Interviewer: The target is an AlpA family transcriptional regulator from Microvirga, possibly just one domain of it.

Target sequence: MSRREAHPTPVTYARFEIRPRRFLRREDAAFYIDVSPTKFDQMVADGRMPKPCRIDGCVRWDIRKLDMAADLISDPEEATNGREIEI

Starting minibinder sequence: SAAAQAARELRLAAHIVNLSGKMHAFAAGSDDPEMTVRMIRMLLDKAQAIKGEVKNPGLRRTIQGEMDSLRPLLREWERKLAAQERREALNQ

A model of the two together, with the target as the first chain:
């Protein structure tokens, strides 16, 4: 496979890529959390993820609410089980 | 080992301290009492469970201190939620 994929341009490309939208559509919210849209719906229904808001009839998820919910789901014990430090 | 357990307990307590700080910052900017109340309750439940896994008395006191800080925050947002619910009931 050739490595002819475009590398990101420094400023212009980075601006479009590094500032996520404040309000996300369902598919983009699921992608942001890295789950399928169906799994994301289940997580909203059971309270693990926030409910959406409506902006002029558009159904959107507030990224700040997604971040707080994701932080609460995080479990540092899973991250530490394979990194026991011997002294 | 005892050293591994001590490191684990420190990491658990630090996790609660970090989440508590993020929760206070989230609440300060929040316009959603229902979600804010739910998230604080989830953190308090998590902190209680983690405190049950920690034996070191100093780390247990640290976790308890964060829970004690979160409870008045929860009461504040429960009042906001109740006020919102009253307004919505009057608009039915």
């Amino acid at each position: 496979m050739s490595r002819r994929e475009a590398h990101p341009t420094p400023v212009t490309y980075a601006r479009f890529e590094i500032r996520p939208r404040r309000f996300l559509r369902r598919e983009d919210a699921a992608f942001y959390i890295d789950v399928s849209p169906t799994k994301f719906d289940q997580m909203v229904a059971d309270g693990r993820m926030p409910k959406p808001c409506r902006i002029d009839g558009c159904v959107r998820w507030d990224i700040r609410k997604l971040d707080m919910a994701a932080d609460l789901i995080s479990d540092p014990e899973e991250a530490t089980n394979g990194r026991e430090i011997e002294i | 080992s005892a050293a591994a357990q001590a490191a684990r307990e420190l990491r658990l307590a630090a996790h609660i301290v970090n989440l508590s700080g993020k929760m206070h910052a989230f609440a300060a900017g929040s316009d959603d009492p229902e979600m804010t109340v739910r998230m604080i309750r989830m953190l308090l439940d998590k902190a209680q469970a983690i405190k049950g896994e920690v034996k070191n008395p100093g780390l247990r006191r640290t976790i308890q201190g964060e829970m004690d800080s979160l409870r008045p925050l929860l009461r504040e947002w429960e009042r906001k939620l109740a006020a919102q619910e009253r307004r919505e009931a009057l608009n039915q």

Designer: Every structure and binding effect discussed here is a prediction, not a measurement.

Interviewer: The first variant puts tyrosine in place of both Arg11, which grazes target Pro76, and Leu43, which rests on target Leu72. What happens to binding?

Designer: It likely goes down, so the starting design remains the baseline. Tyr11 hydrogen-bonds to the backbone of target Glu77 and Tyr43 still meets Leu72, but binder Met23 loses that leucine. The larger ring at 43 may disturb the packing there.

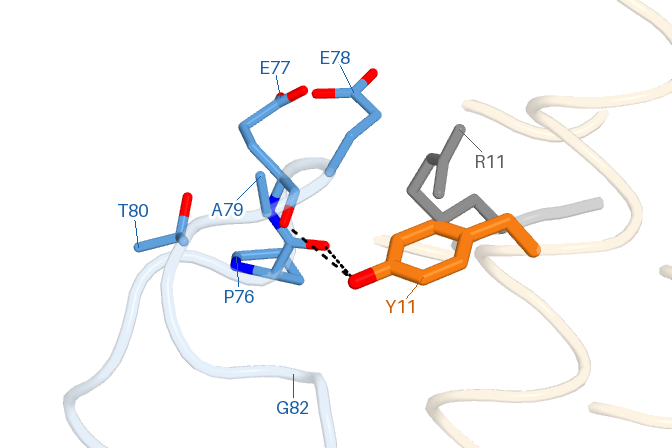
Tyrosine in place of Arg11 near target Pro76 and Glu77, with the old side chain gray, the new one orange and target residues blue. The close-ups each come from a single predicted structure, whose polar contacts are dashed; the text counts only contacts that most of the models share.

Interviewer: Next comes serine in place of Arg11, with tyrosine in place of Phe26, which lies against target Lys65 and Met68. Is the association less stable?

Designer: Yes, it is predicted to be. Both new residues keep the old contacts, and binder Met39 gains target Met68, so the contacts don't explain the drop.

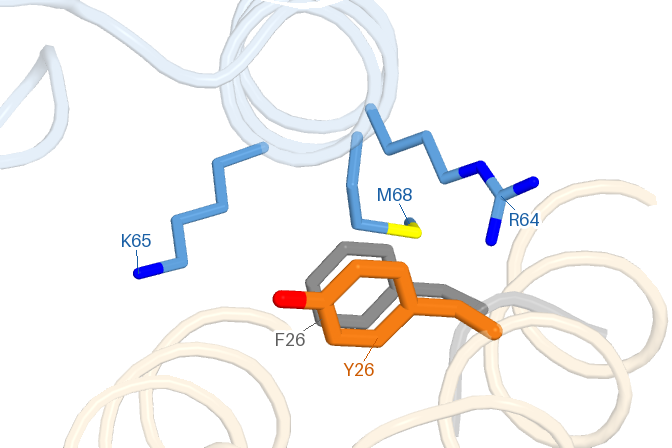
Tyrosine in place of Phe26, beside target Arg64, Lys65 and Met68.

Interviewer: Could binding be boosted by phenylalanine in place of Arg11 and proline in place of Glu34, the salt-bridge partner of target Lys51?

Designer: No, it likely falls sharply, and no reliable bound arrangement emerges. Proline removes the charge and could distort the binder's second helix, though the phenylalanine may share the blame.

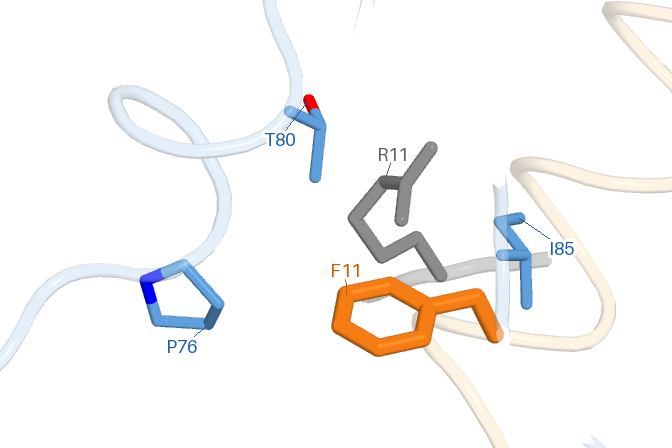
Phenylalanine in place of Arg11, with target Pro76, Thr80 and Ile85.

Interviewer: Binder Leu19 leans on target Asp71, and binder Lys46 hydrogen-bonds to the backbone of target Leu72 and Ser74. How does binding fare with glutamine in place of Leu19 and tyrosine in place of Lys46?

Designer: It likely drops a long way, leaving the binder's placement uncertain. Lysine's flexible, charged tip suits exposed backbone carbonyls, and tyrosine probably cannot stand in for it. Glutamine also makes a hydrophobic position polar.

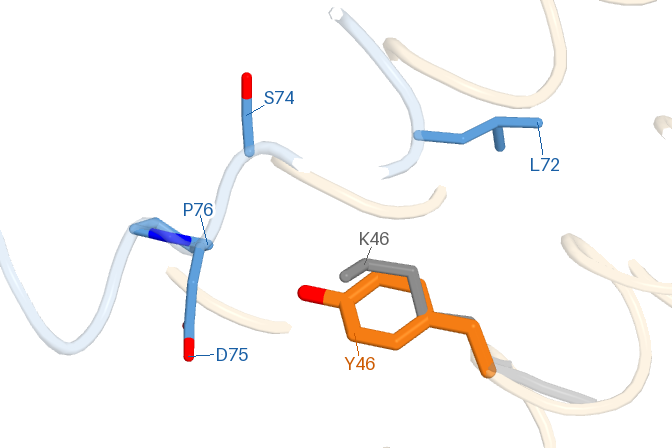
Tyrosine in place of Lys46, laid onto the earlier design's pose near target Leu72, Ser74 and Asp75.

Interviewer: Take lysine in place of Arg11 and arginine in place of Asp32, a loop residue that forms a salt bridge with target Lys65. Does that destabilize the complex?

Designer: Yes, greatly, by prediction, and there is no dependable pose to inspect. Reversing the charge at 32 plausibly turns attraction to Lys65 into repulsion.

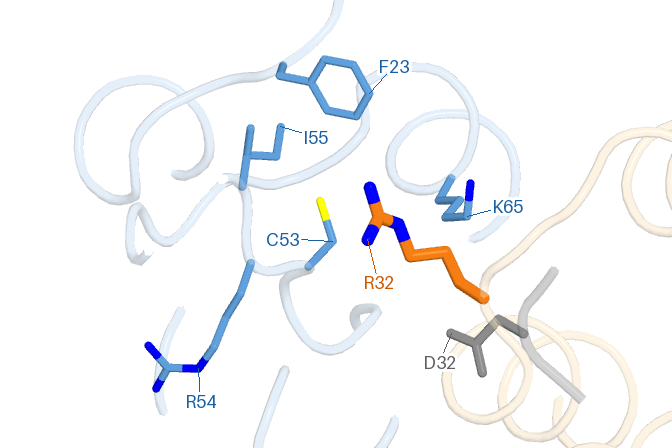
Arginine in place of Asp32, with target Arg54, Ile55 and Lys65.

Interviewer: Might tyrosine in place of Leu12, which has no steady target contact, and isoleucine in place of Phe26 strengthen binding?

Designer: No, they likely weaken it severely, and the binder finds no convincing position. A short, branched isoleucine may not cover target Lys65 and Met68 as the flat ring does.

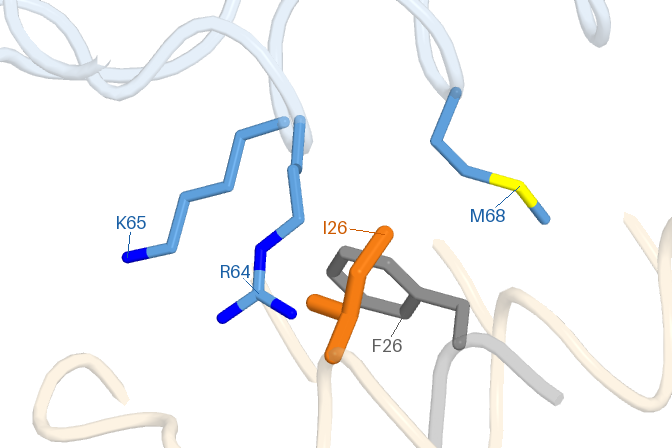
Isoleucine in place of Phe26, near target Arg64, Lys65 and Met68.

Interviewer: Neither Arg8 nor Leu12 of the binder holds a lasting contact. What happens with asparagine in place of Arg8 and glutamate in place of Leu12?

Designer: Binding likely stays put, and the baseline stands. Neither newcomer engages the target, although binder Arg11 settles against target Pro76. In this pose both positions seem peripheral.

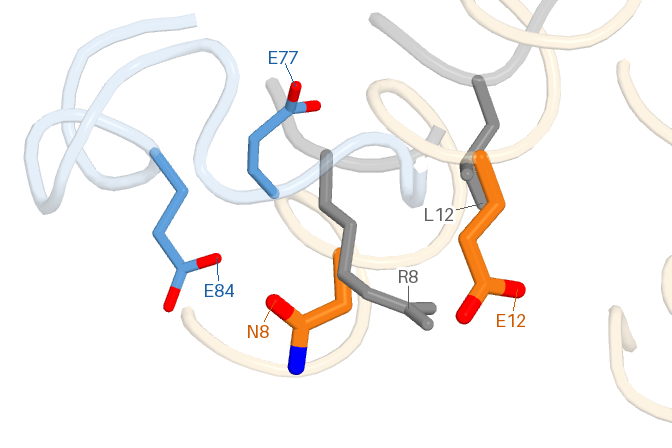
Asparagine in place of Arg8 and glutamate in place of Leu12, with target Glu77 and Glu84.

Interviewer: Binder Met23 sits on target Met68 and Leu72, while binder Glu53 has no steady partner. Do tyrosine in place of Met23 and lysine in place of Glu53 loosen the association?

Designer: Yes, it is expected to be far less stable, with no trustworthy pose. I suspect the rigid, polar-tipped ring fits poorly where methionine bends into a hydrophobic patch, but the two changes aren't separated.

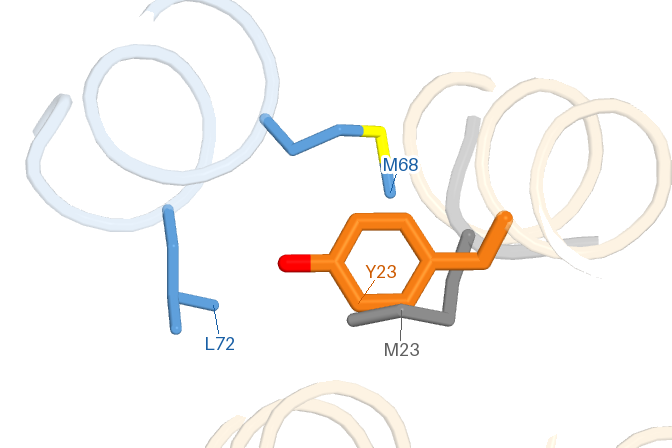
Tyrosine in place of Met23, facing target Met68 and Leu72.

Interviewer: Could threonine in place of Arg8 help, along with leucine in place of the backbone-binding Lys46?

Designer: No, binding likely suffers badly. The pose shifts, Thr8 stays clear of the target, and Leu46 only brushes target Leu72. Leucine's side chain cannot donate hydrogen bonds, so losing those to Leu72 and Ser74 is the probable cause.

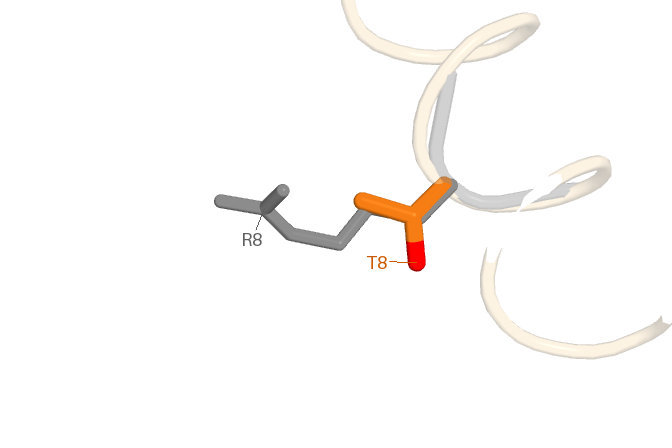
Threonine in place of Arg8, with the old binder laid onto the new pose and no target residue close enough to draw.

Interviewer: Now consider isoleucine in place of Met42, which touches target Leu72, and arginine in place of Lys80, which has no stable contact on the third helix. Where does binding go?

Designer: It likely goes up, and this variant becomes the baseline. Ile42 still meets Leu72, and Arg80 stays off the target. The less flexible isoleucine may make a firmer seat, but the contacts show no clear reason.

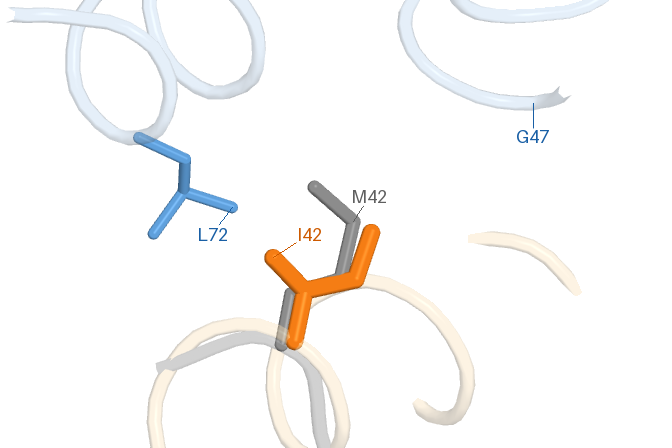
Isoleucine in place of Met42, with target Gly47 and Leu72.

Interviewer: Binder Gly29 makes a backbone hydrogen bond to target Arg64, and binder Met39 contacts target Ala69 and Leu72. Do aspartate in place of Gly29 and tryptophan in place of Met39 cost stability?

Designer: Yes, the modelled association is less stable. Asp29 forms a salt bridge with Arg64, and Trp39 adds target Pro50 and Met68. However, binder His15 and Arg38 lose hydrogen bonds to the target's backbone, and binder Asp32 stops packing against target Lys65. The bulky ring may wedge its neighbours away.

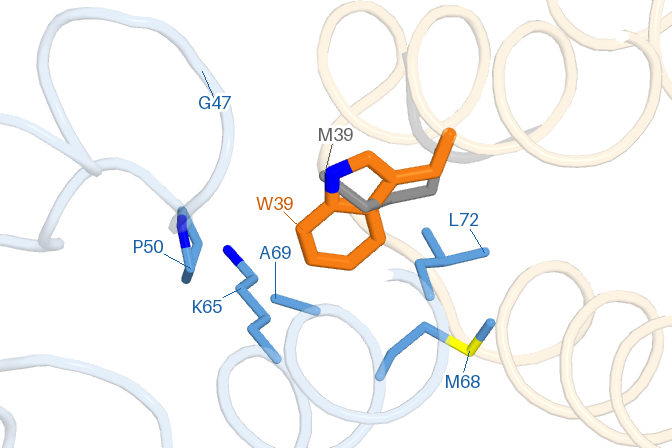
Tryptophan in place of Met39, among target Pro50, Met68, Ala69 and Leu72.

Interviewer: Is anything gained with lysine in place of Arg11 and serine in place of Asp32, the partner of target Lys65?

Designer: No, binding likely declines steeply. Lys11 has no steady contact, and Ser32 hardly reaches Lys65. Losing the salt bridge is a plausible cause, although both variants that remove it also carry Lys11.

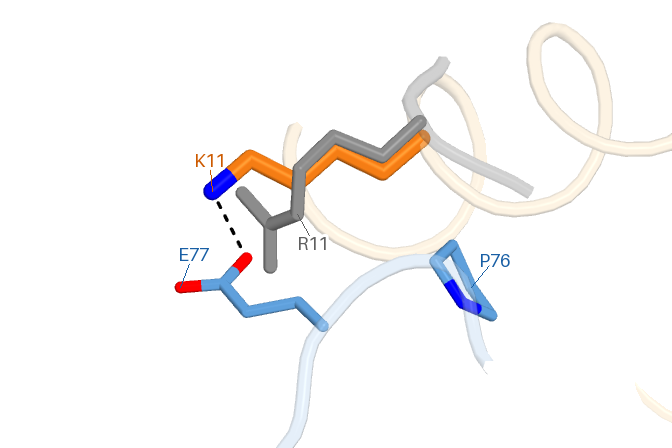
Lysine in place of Arg11, near target Pro76 and Glu77.

Interviewer: What about tyrosine in place of both Met39, on target Ala69 and Leu72, and Ile50, which has no regular contact?

Designer: Binding likely rises, and both changes enter the baseline. The pose shifts. Tyr39 hydrogen-bonds to the backbone of target Lys65 and packs against Met68, Ala69 and Leu72. Tyr50 hydrogen-bonds to target Asp75 and rests on Pro76, while binder Lys46 gains a salt bridge to Asp75. A firmer hold on that acidic loop may outweigh binder Arg38 losing its hydrogen bond and nearing the like charge of target Lys51.

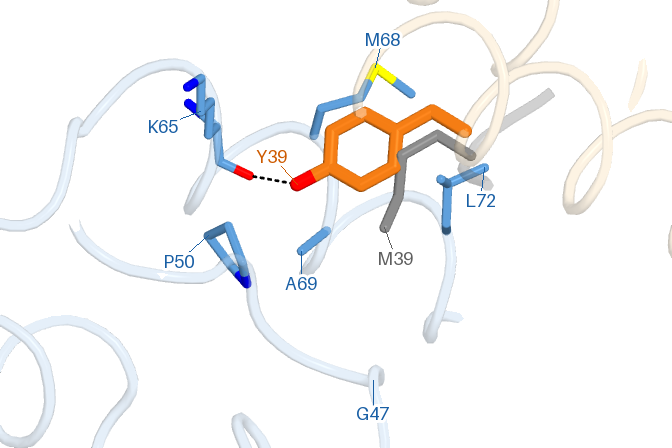
Tyrosine in place of Met39, with target Lys65, Met68, Ala69 and Leu72.

Interviewer: In this baseline, binder Arg11 skims target Pro76 and Glu77, and binder Leu12 lies on Pro76. Do tyrosine in place of Arg11 and valine in place of Leu12 weaken the association?

Designer: Yes, the predicted loss is large. Tyr11 meets target Glu78 and Val12 meets target Ala79, while binder His15 and Lys46 lose their contacts with target Ser74. The loop seems to be drawn into a less favorable position.

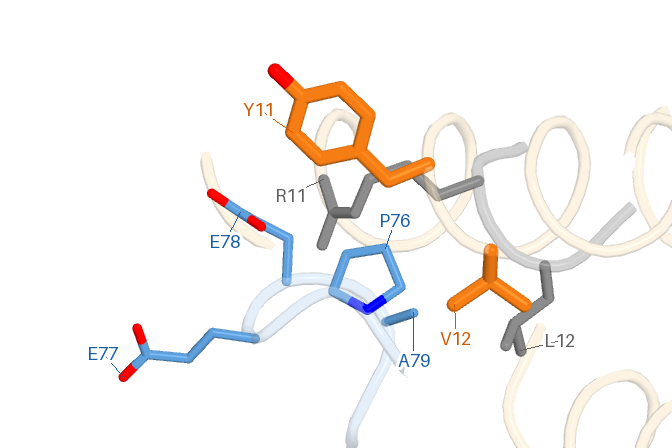
Tyrosine in place of Arg11 and valine in place of Leu12, along target Pro76 to Ala79.

Interviewer: Could the grip tighten with tyrosine in place of Phe26, over target Lys65 and Met68, and tryptophan in place of Tyr39, which bonds to the Lys65 backbone?

Designer: No, it likely becomes much weaker. Tyr26 loses Met68. Trp39 reaches target Pro50 but lacks the hydrogen bond, and binder Asp32 again stops packing against Lys65. Both Trp39 variants share that loss, which suggests crowding.

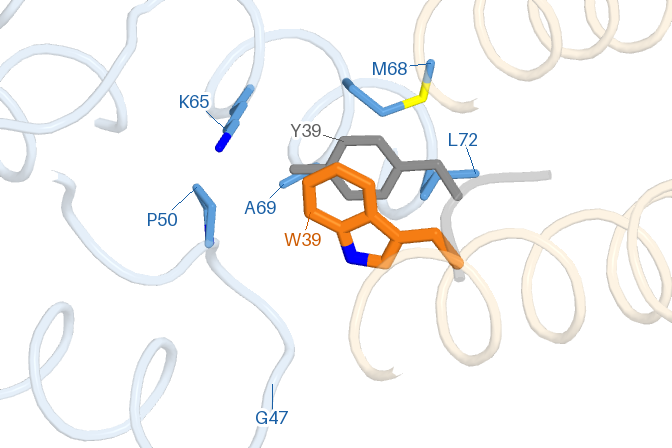
Tryptophan in place of Tyr39, among target Pro50, Lys65, Met68, Ala69 and Leu72.

Interviewer: Binder Ala3 just grazes target Ile87, and binder Lys46 now holds target Leu72, Ser74 and Asp75. What follows from arginine in place of Ala3 and glutamate in place of Lys46?

Designer: Binding likely decreases. Arg3 finds no steady partner, and Glu46 keeps only a faint touch on Leu72. Binder Leu12 and His15 also lose contacts with the loop, though binder Arg8 pairs with target Glu77. A negative charge presumably suits neither the backbone carbonyls nor Asp75.

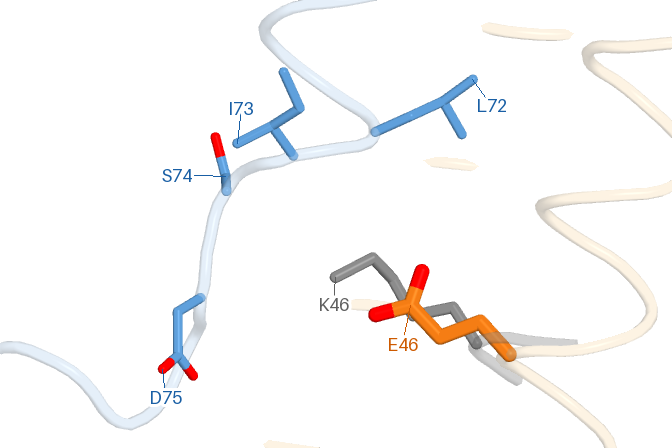
Glutamate in place of Lys46, beside target Leu72, Ser74 and Asp75.

Interviewer: Suppose asparagine goes in place of Arg8, now paired with target Glu78, and glutamate in place of Tyr39, on the target's hydrophobic patch. Is the complex less stable?

Designer: Yes, according to the prediction. Asn8 loses the salt bridge, Glu39 retains only target Leu72, and binder Lys46 and Tyr50 each lose a hydrogen bond. Burying a charge there is probably costly, though Arg8 may also matter in this pose.

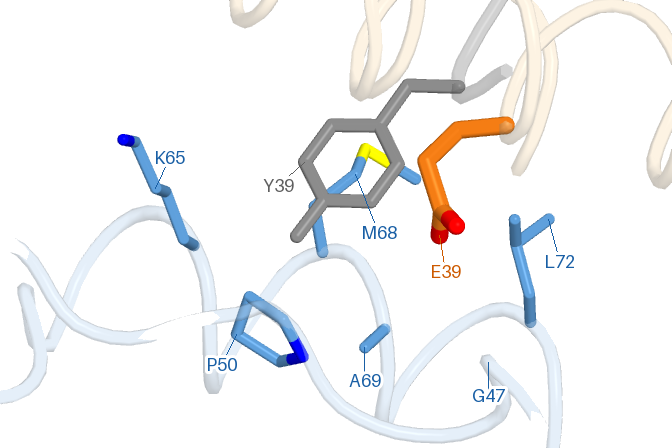
Glutamate in place of Tyr39, near target Met68, Ala69 and Leu72.

Interviewer: Could glutamine in place of Arg8 and isoleucine in place of Phe26 improve on the old contacts with target Glu78, Lys65 and Met68?

Designer: No, binding likely falls a great deal. Gln8 touches Glu78 without a salt bridge, and Ile26 reaches only Met68. Binder Met23 and Asp32 lose packing too, suggesting that the phenyl ring supports its neighbours.

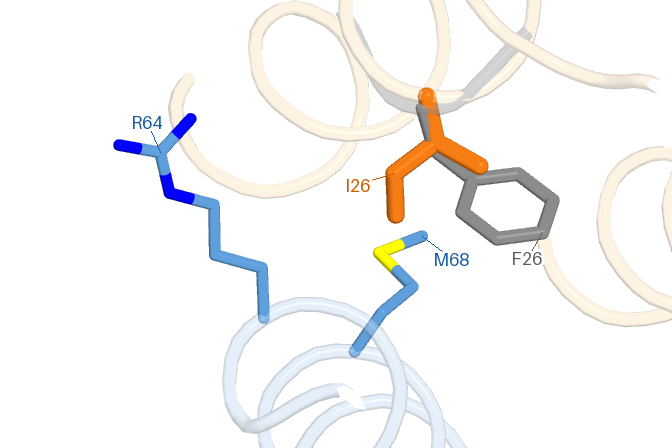
Isoleucine in place of Phe26, with the old binder laid onto the new pose near target Arg64 and Met68.

Interviewer: Binder Met35 rests on target Pro50, and binder Tyr39 spans target Lys65, Met68, Ala69 and Leu72. What happens with phenylalanine in place of Met35 and methionine in place of Tyr39?

Designer: Binding likely improves, and this becomes the baseline. Phe35 covers both Pro50 and Lys65, while Met39 gives up the hydrogen bond but keeps Met68, Ala69 and Leu72. Binder Arg38 moves away from target Lys51 and lies against Gly47. A ring at 35 may fit best beside a flexible residue at 39, though neither change is isolated.

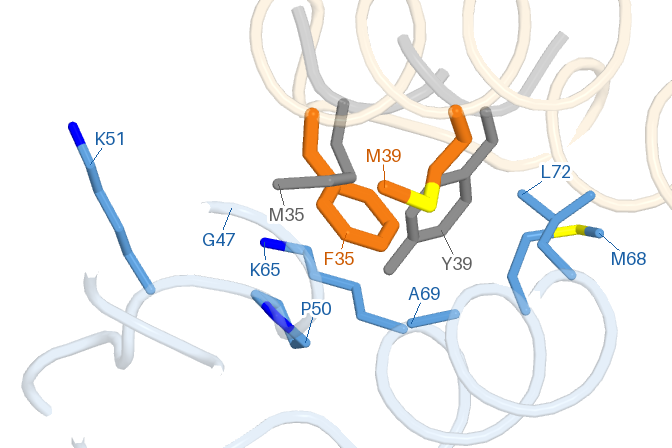
Phenylalanine in place of Met35 and methionine in place of Tyr39, with target Pro50, Lys65, Met68 and Leu72.

Interviewer: Which design is best overall?

Designer: That last one, which carries Phe35, Ile42, Tyr50 and Arg80. It is predicted to bind far better than the start, with a confidently modelled interface.

Final sequence: SAAAQAARELRLAAHIVNLSGKMHAFAAGSDDPEFTVRMIRILLDKAQAYKGEVKNPGLRRTIQGEMDSLRPLLREWERRLAAQERREALNQ

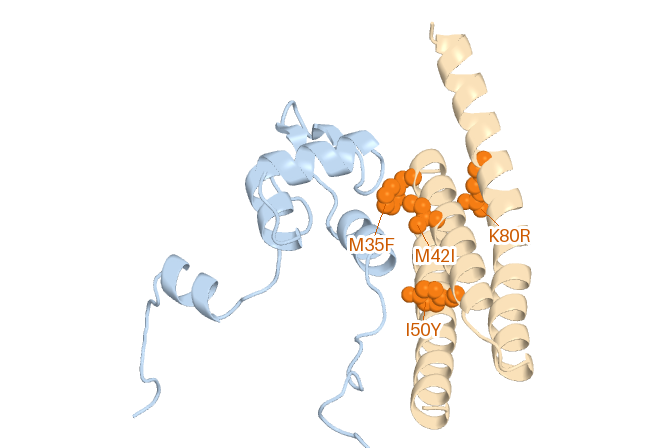
The final complex, with the target pale blue, the binder pale orange and side chains that differ from the start as orange spheres.

Interviewer: So what does this target want from a binder?

Designer: The predictions favor hydrophobic cover for target Met68, Ala69 and Leu72, supplied by binder Met23, Met39, Ile42 and Leu43. Phenylalanines at binder positions 26 and 35 both meet target Lys65 and extend that cover to Pro50.

Around this core they favor complementary charges: binder Asp32 with target Lys65, Glu34 with Lys51, Lys22 with Asp71, and Arg11 with Glu78. The target's loop from Ser74 to Pro76 is held by hydrogen-bond donors, namely binder His15, Lys46 and Tyr50, with packing from Leu12.

They disfavor replacing binder Phe26, Asp32 or Lys46, putting tryptophan or glutamate at 39, and putting tyrosine at 23 or 43. Because the changes come in pairs, each of these preferences is an inference, and extra contacts at one position can come with losses at its neighbours.